Engineer: The target is a lipoyl-binding domain-containing protein from Lactobacillales: MQKEVLFPKLSEKIENGVVISLRKEIGEEIHKGEVLYEVETDKAVHEIESTDCGTVLEFKVEEGDTVTVGDVIGTIDEDGVDKNGCKN

The starting nanobody, numbered sequentially along its chain, is: EVQLVESGGGLVQAGGSLRLFCAASGFTVSSNHMAWLRQAPGKRREWVALILANGRTFYADSVKDRFTISRDNAKNTVSLQMNSLKPEDTAIYFCARALSPSYRLWGQGTQVTVSS

Computed backbone of the complex, before any changes:
């Protein structure tokens, strides 16, 4: 099953940020709690952790892009991955 | 120099089949993650299918069980077999190499048009 990864609401006052790094590669597995990407806001750099397990299929953003809450960051495929704690 | 050349597109009636080919030069297909993407008029380019260097394959939900990505290592090509085509499959199809974080498109693509 494929799942879109959305830029989350980090706090009440944060509406957007700038992507400063993508920590995984296309075709790489990610597990819950691993950092998928980093976003810089006016105040801080935020490490955004995956809430799901899967294989990274696509990034829809690049380093330097501005993202707004709810924007799609990328897509992961949950099928065929060792899902310790992900589907139980 | 790296080059990807797509071919095999055309006009086909709904329910029909097409096989797309991608000839690669400048690198070895079997050592890379390769993909097909497509772009319909007025829409964003979307990922369709991926084959990893180790041979594992992934498909967009919209094409699963209808499309098959494969490669021919001796000819250094990637193929996309498209069965049970629907009008919504109409798009320009691009062969791509996955060079994280993005898919790199070096060709002009091949047009697939599915009529009802």

Analyst: Every structure and binding outcome here is predicted from a model of the interface, not measured.

Engineer: The first mutant changes binder phenylalanine 58 to serine, in CDR2. The ring rests against target Thr55, Leu57 and Asp77. Does binding go down?

Analyst: Yes, predicted binding falls steeply, and no reliable pose emerges. Serine is probably too small and polar to cover that patch.

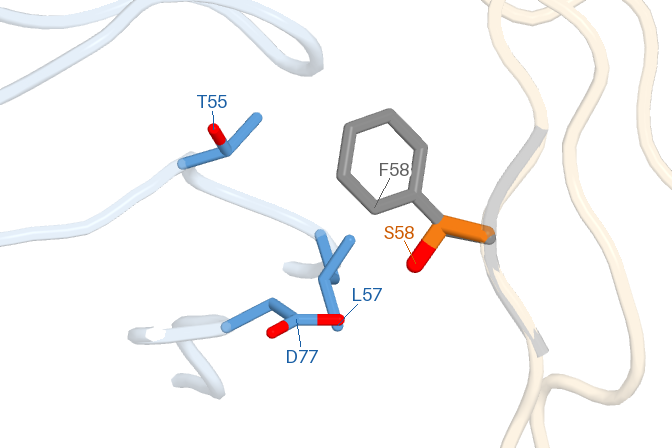
Phenylalanine 58 (gray) to serine (orange), overlaid on the earlier pose, with target Thr55, Leu57 and Asp77 (blue). These views use one predicted model apiece and draw its polar contacts as dashes; a bond that most other predictions lack is treated as absent in the text.

Engineer: In CDR3, Pro101 touches target Leu22 and Phe59. Does proline 101 to serine enhance affinity over the starting design?

Analyst: Yes, predicted affinity is greatly enhanced, and this becomes the reference, the design we build on. Serine keeps both contacts and hydrogen-bonds to the target's Lys24 backbone. Binder Ser100 gains a backbone-to-backbone bond with target Ile26, which binder Leu50 now also touches, though packing on target Gln2 and Glu25 is reduced. Replacing rigid proline probably supplies a hydrogen-bond donor and lets the loop settle.

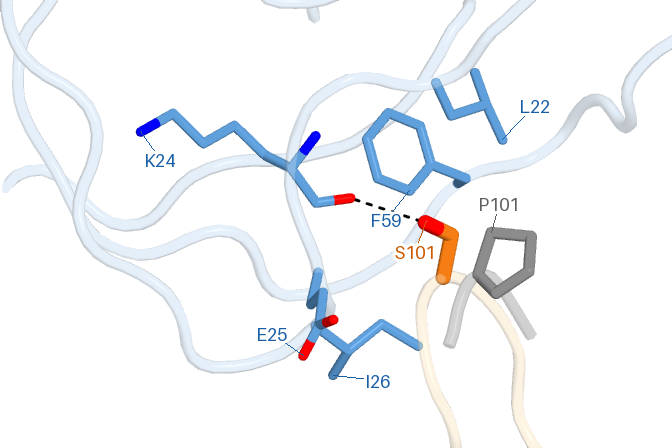
Proline 101 to serine, with target Leu22, Lys24, Ile26 and Phe59.

Engineer: Binder Ser102 only grazes target Ile26. Does serine 102 to lysine weaken or strengthen the association?

Analyst: Neither, in the prediction, so serine stays. Lysine forms a salt bridge with target Glu62, but binder Ser101 loses its bond to target Lys24. The two effects may cancel.

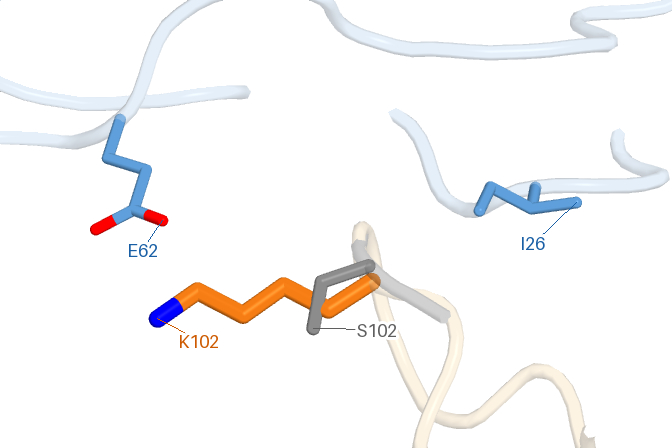
Serine 102 to lysine, with target Ile26 and Glu62.

Engineer: Tyr103 in CDR3 lies against target Ile26 and Glu58 and hydrogen-bonds to the Leu57 backbone. What happens with tyrosine 103 to arginine?

Analyst: Binding is expected to deteriorate sharply. The model cannot place this mutant confidently, perhaps because a flexible, charged chain replaces the ring's flat surface poorly.

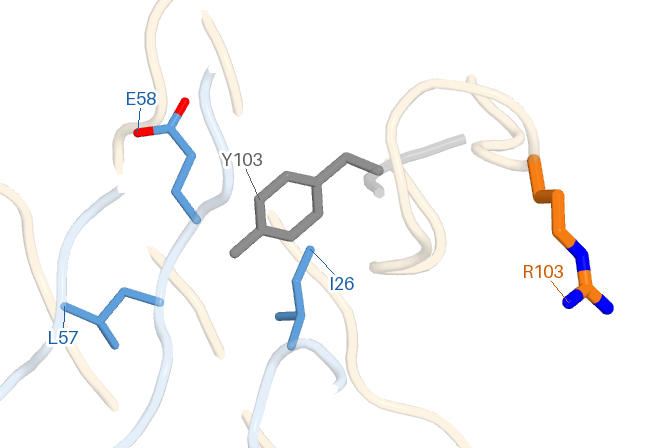
Tyrosine 103 to arginine, overlaid on the earlier pose, with target Ile26, Leu57 and Glu58.

Engineer: Arg56 in CDR2 forms a salt bridge with target Glu29. Does binding drop after changing arginine 56 to aspartate?

Analyst: Yes, predicted binding drops. Aspartate finds no lasting contact, although binder Asp61 regains its packing against target Gln2. A negative charge probably sits poorly beside this acidic part of the target.

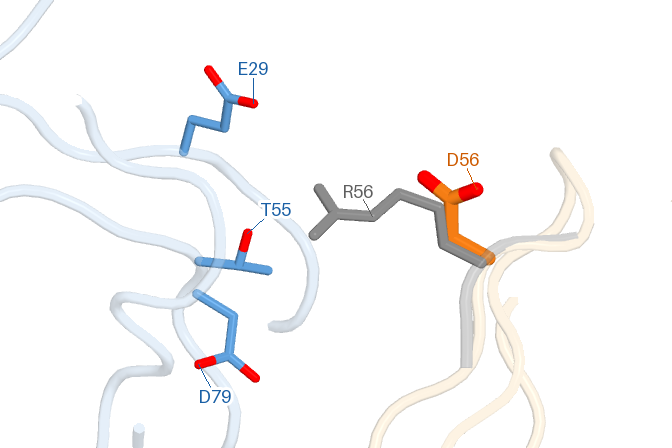
Arginine 56 to aspartate, with target Glu29, Thr55 and Asp79.

Engineer: Tyr59 in CDR2 hydrogen-bonds through its backbone to target Gln2. Does tyrosine 59 to phenylalanine enhance affinity?

Analyst: No, computed affinity is comparable, and the reference stands. The backbone bond survives, so the hydroxyl appears dispensable.

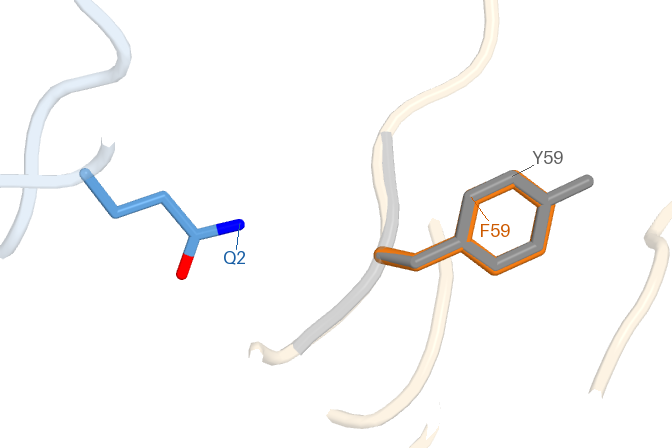
Tyrosine 59 to phenylalanine, with target Gln2.

Engineer: Does binder tyrosine 103 to glutamine, replacing the ring against target Ile26 and Glu58, weaken or strengthen the association?

Analyst: It weakens the modelled association severely, leaving no dependable pose. Glutamine can hydrogen-bond, but that alone apparently cannot replace the ring.

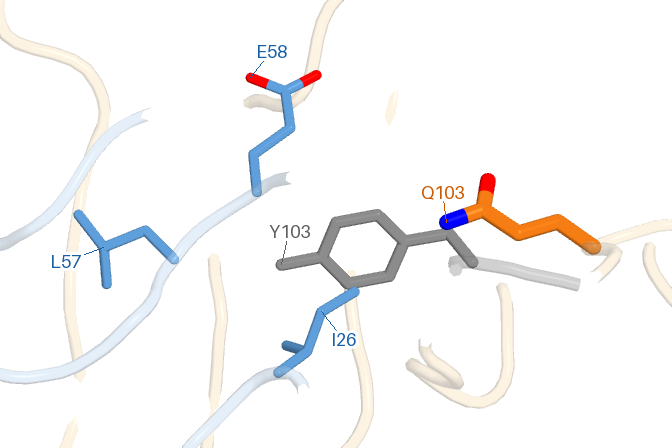
Tyrosine 103 to glutamine, overlaid on the earlier pose, with target Ile26, Leu57 and Glu58.

Engineer: What happens with binder tyrosine 59 to serine, where the backbone bonds to target Gln2?

Analyst: Predicted binding stays level, so the change is not kept. The bond persists without the ring. Binder Asp61 adds contacts with target Gln2, and binder Arg56 bonds to the target's Asp79 backbone, without evident benefit.

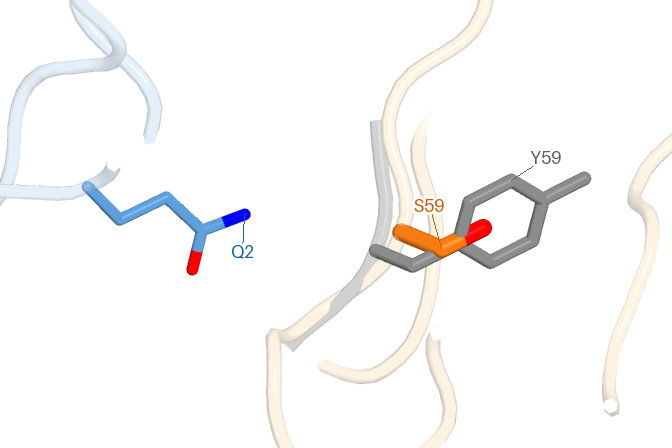
Tyrosine 59 to serine, with target Gln2.

Engineer: Binder Ser101 touches target Leu22 and Phe59 and bonds to the Lys24 backbone. Does serine 101 to aspartate lower binding?

Analyst: Yes, it lowers predicted binding. The packing remains but the hydrogen bond goes, probably because charged aspartate cannot donate to a backbone carbonyl.

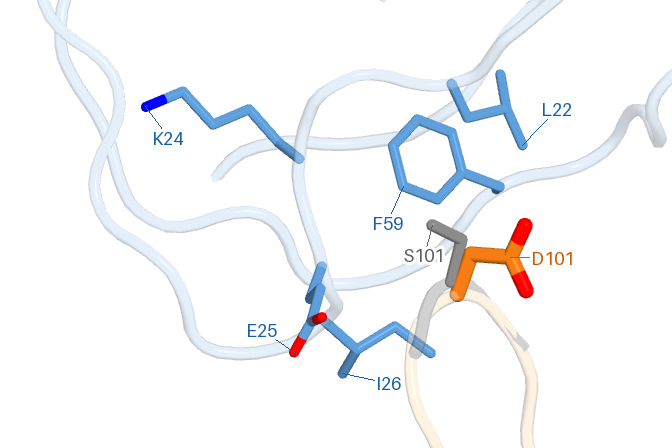
Serine 101 to aspartate, with target Leu22, Lys24 and Phe59.

Engineer: Take two CDR3 changes together, leucine 99 to glutamate and serine 101 to histidine. Leu99 has no stable contact, while Ser101 meets target Leu22, Lys24 and Phe59. Is affinity enhanced?

Analyst: Yes, predicted affinity is enhanced, and both changes enter the reference. His101 keeps the packing and bonds to the backbones of both target Leu22 and Lys24, while Glu99 merely brushes target Ile26. Binder Ser100 regains packing on target Glu25, and binder Leu50 eases off target Ile26. Histidine's extra bond may help, but neither change is tested alone.

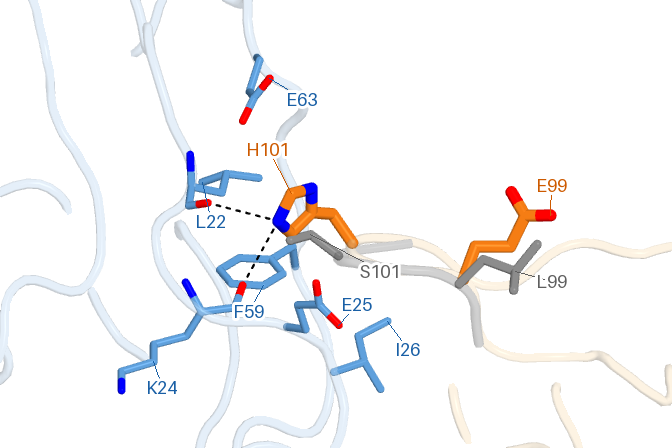
Leucine 99 to glutamate and serine 101 to histidine, with target Leu22, Lys24, Ile26 and Phe59.

Engineer: Binder Arg56 pairs with target Glu29, and binder Ser102 grazes target Ile26. Does arginine 56 to leucine, with serine 102 to isoleucine, weaken or strengthen the association?

Analyst: It is predicted to do neither, so the reference holds. Leu56 loses the salt bridge, and Ile102 only skims target Ile26 and Glu62. Unless isoleucine compensates, the bridge seems expendable, suggesting that aspartate's problem at 56 is its charge.

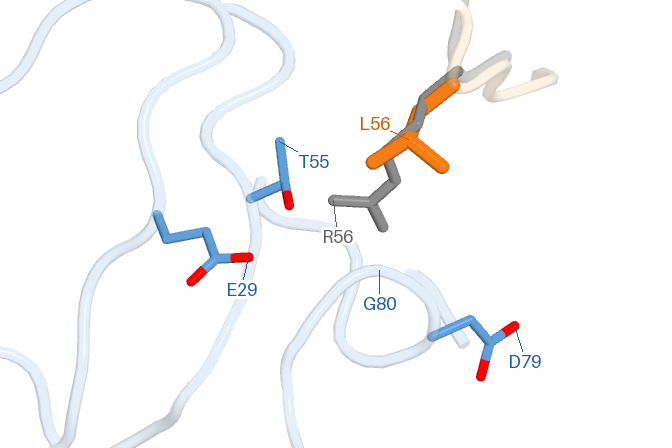
Arginine 56 to leucine, with target Glu29, Thr55, Asp79 and Gly80.

Engineer: What happens with binder tyrosine 59 to glutamate, at the backbone contact with target Gln2?

Analyst: Binding is expected to improve, and this becomes the reference. The backbone bond remains, and binder Asp61 gains two hydrogen bonds with Gln2, one through its own backbone and one to the target's. The benefit may be indirect, since the glutamate side chain shows no contact that explains it.

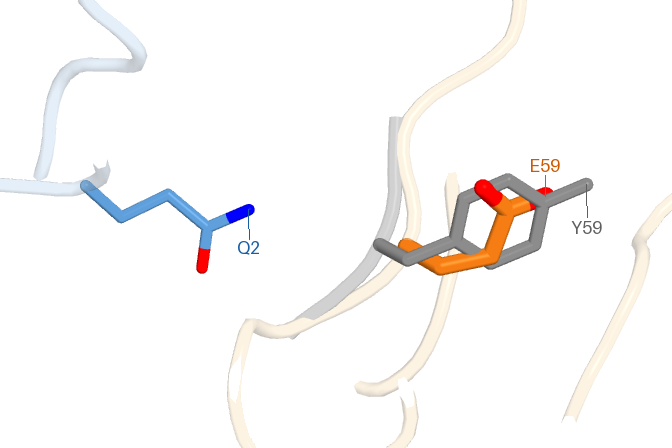
Tyrosine 59 to glutamate, with target Gln2.

Engineer: Leu50 in CDR2 lightly touches target Ile26 and Leu57. Does binding fall with leucine 50 to lysine?

Analyst: Yes, predicted binding falls a long way, with no trustworthy pose. Burying a charge beside two hydrophobic residues is probably costly, however light the original contact.

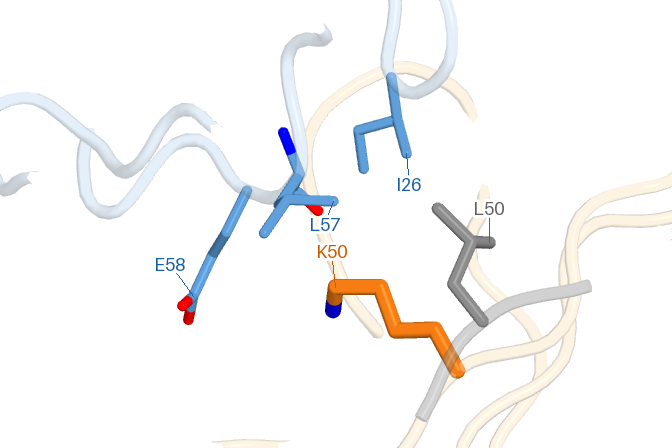
Leucine 50 to lysine, overlaid on the earlier pose, with target Ile26, Leu57 and Glu58.

Engineer: Binder Tyr103 still meets target Ile26, Leu57 and Glu58. Does tyrosine 103 to glycine enhance affinity?

Analyst: No, computed affinity is greatly diminished, and no convincing complex forms. Removing the side chain probably leaves a gap and loosens the loop.

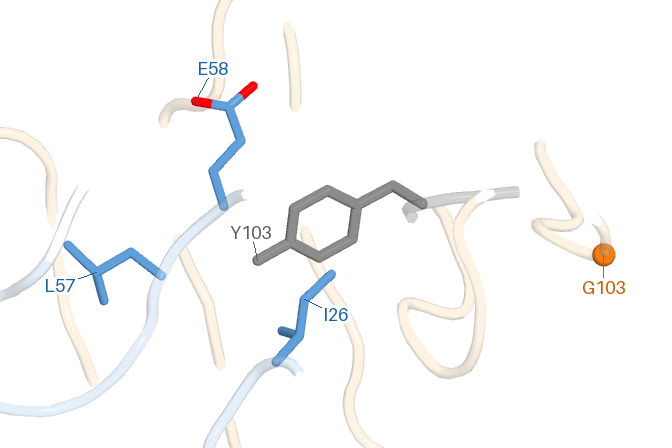
Tyrosine 103 to glycine, overlaid on the earlier pose, with target Ile26, Leu57 and Glu58.

Engineer: At those same contacts, does tyrosine 103 to isoleucine weaken or strengthen the association?

Analyst: It greatly weakens the predicted association. Isoleucine holds no steady contact, although binder Leu50 and His101 gain packing on target Leu57 and Glu25, respectively. Hydrophobicity seems insufficient without the ring's reach and shape.

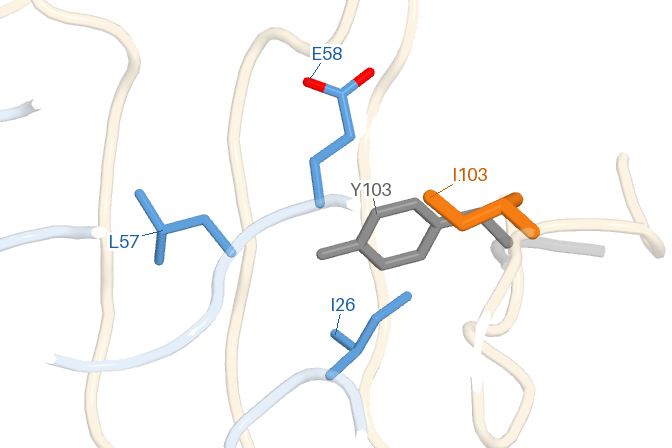
Tyrosine 103 to isoleucine, with target Ile26, Leu57 and Glu58.

Engineer: Binder Ser100 touches target Glu25 and pairs backbones with Ile26, which binder Tyr103 also contacts. What happens with serine 100 to proline plus tyrosine 103 to glutamate?

Analyst: Modelled binding deteriorates badly, and the pose is uncertain. Proline lacks a backbone hydrogen to donate, and glutamate replaces the ring with an acid near target Glu58. Either could be responsible.

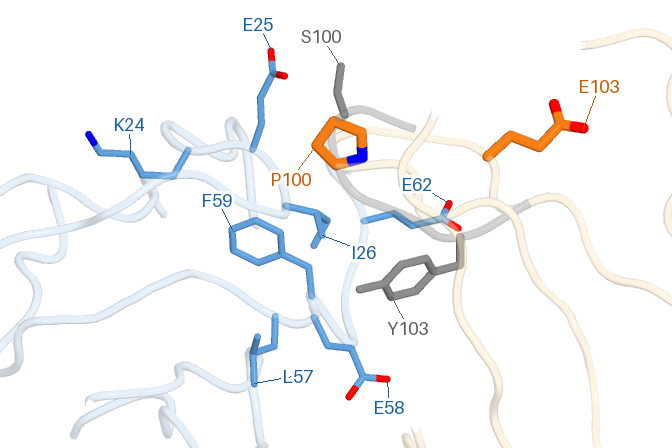
Serine 100 to proline and tyrosine 103 to glutamate, overlaid on the earlier pose, with target Glu25, Ile26, Leu57 and Glu58.

Engineer: Binder Glu99 just brushes target Ile26. Does glutamate 99 to aspartate reduce binding?

Analyst: No, predicted binding stays level, and glutamate remains. The shorter side chain loses that faint contact, which probably contributes little.

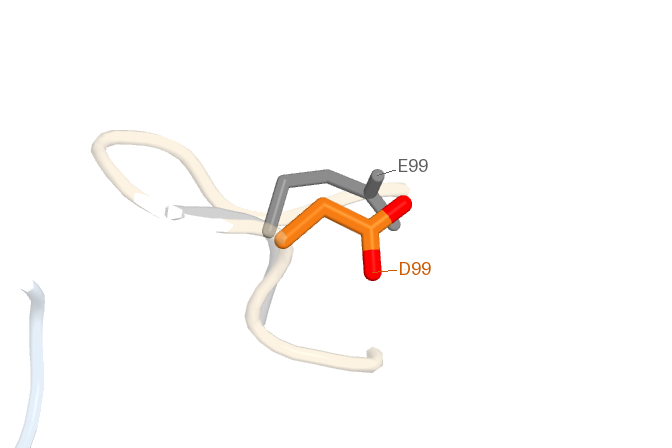
Glutamate 99 to aspartate, with no target residue close enough to draw.

Engineer: Binder Ser100 meets target Glu25 and Ile26, and binder Tyr103 meets target Ile26, Leu57 and Glu58. Does serine 100 to aspartate plus tyrosine 103 to phenylalanine enhance affinity?

Analyst: No, predicted affinity is diminished. Asp100 keeps serine's contacts but brings a like charge near target Glu25. Phe103 keeps the ring packing but loses the bond to target Leu57. Either cost could outweigh binder Leu50's added packing on target Ile26 and Leu57.

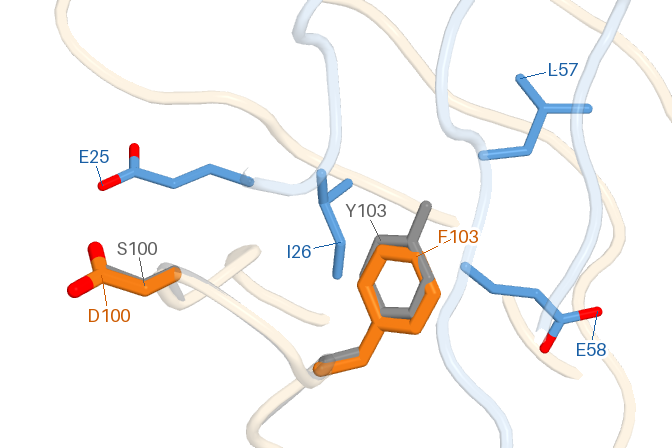
Serine 100 to aspartate and tyrosine 103 to phenylalanine, with target Glu25, Ile26, Leu57 and Glu58.

Engineer: What happens with binder serine 100 to tyrosine, at the contacts with target Glu25 and Ile26?

Analyst: Binding is expected to stay level, so serine is retained. Tyrosine preserves both the packing and the backbone bond, suggesting that size matters little here.

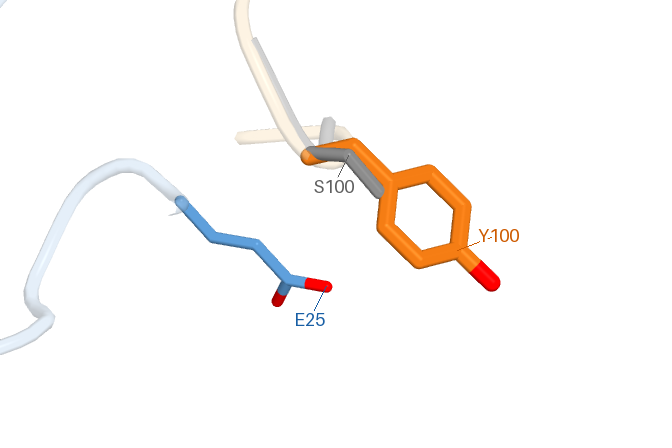
Serine 100 to tyrosine, with target Glu25.

Engineer: Which design is best overall?

Analyst: The one carrying tyrosine 59 to glutamate, leucine 99 to glutamate and proline 101 to histidine. It has a confidently modelled interface and is predicted to bind far better than the start: EVQLVESGGGLVQAGGSLRLFCAASGFTVSSNHMAWLRQAPGKRREWVALILANGRTFEADSVKDRFTISRDNAKNTVSLQMNSLKPEDTAIYFCARAESHSYRLWGQGTQVTVSS

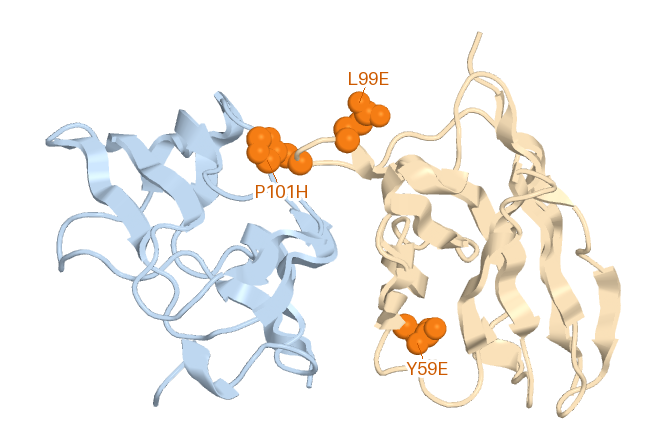
The final complex, with the target pale blue, the binder pale orange and the changed side chains as orange spheres.

Engineer: What does this target want from a binder?

Analyst: The predictions favor covering target Ile26 and Leu57 with aromatic and nonpolar side chains. On the binder, that means Tyr103, Phe58 and Leu50, supported by Trp47 and Ala98. They also favor hydrogen bonds to the target's backbone. Binder position 101 suits a donor that also packs against target Leu22 and Phe59, such as serine or histidine, while position 100 bonds through its own backbone.

At the edges, binder Glu59 and Asp61 hold target Gln2, and binder Lys64 pairs with target Asp79. Binder positions 59, 99 and 102 tolerate variety.

The predictions disfavor losing the ring at binder 58 or 103, lysine at 50, proline at 101, and aspartate at 56 or 101. Proline and aspartate at 100 are suspect too, though each appears only alongside a change at 103.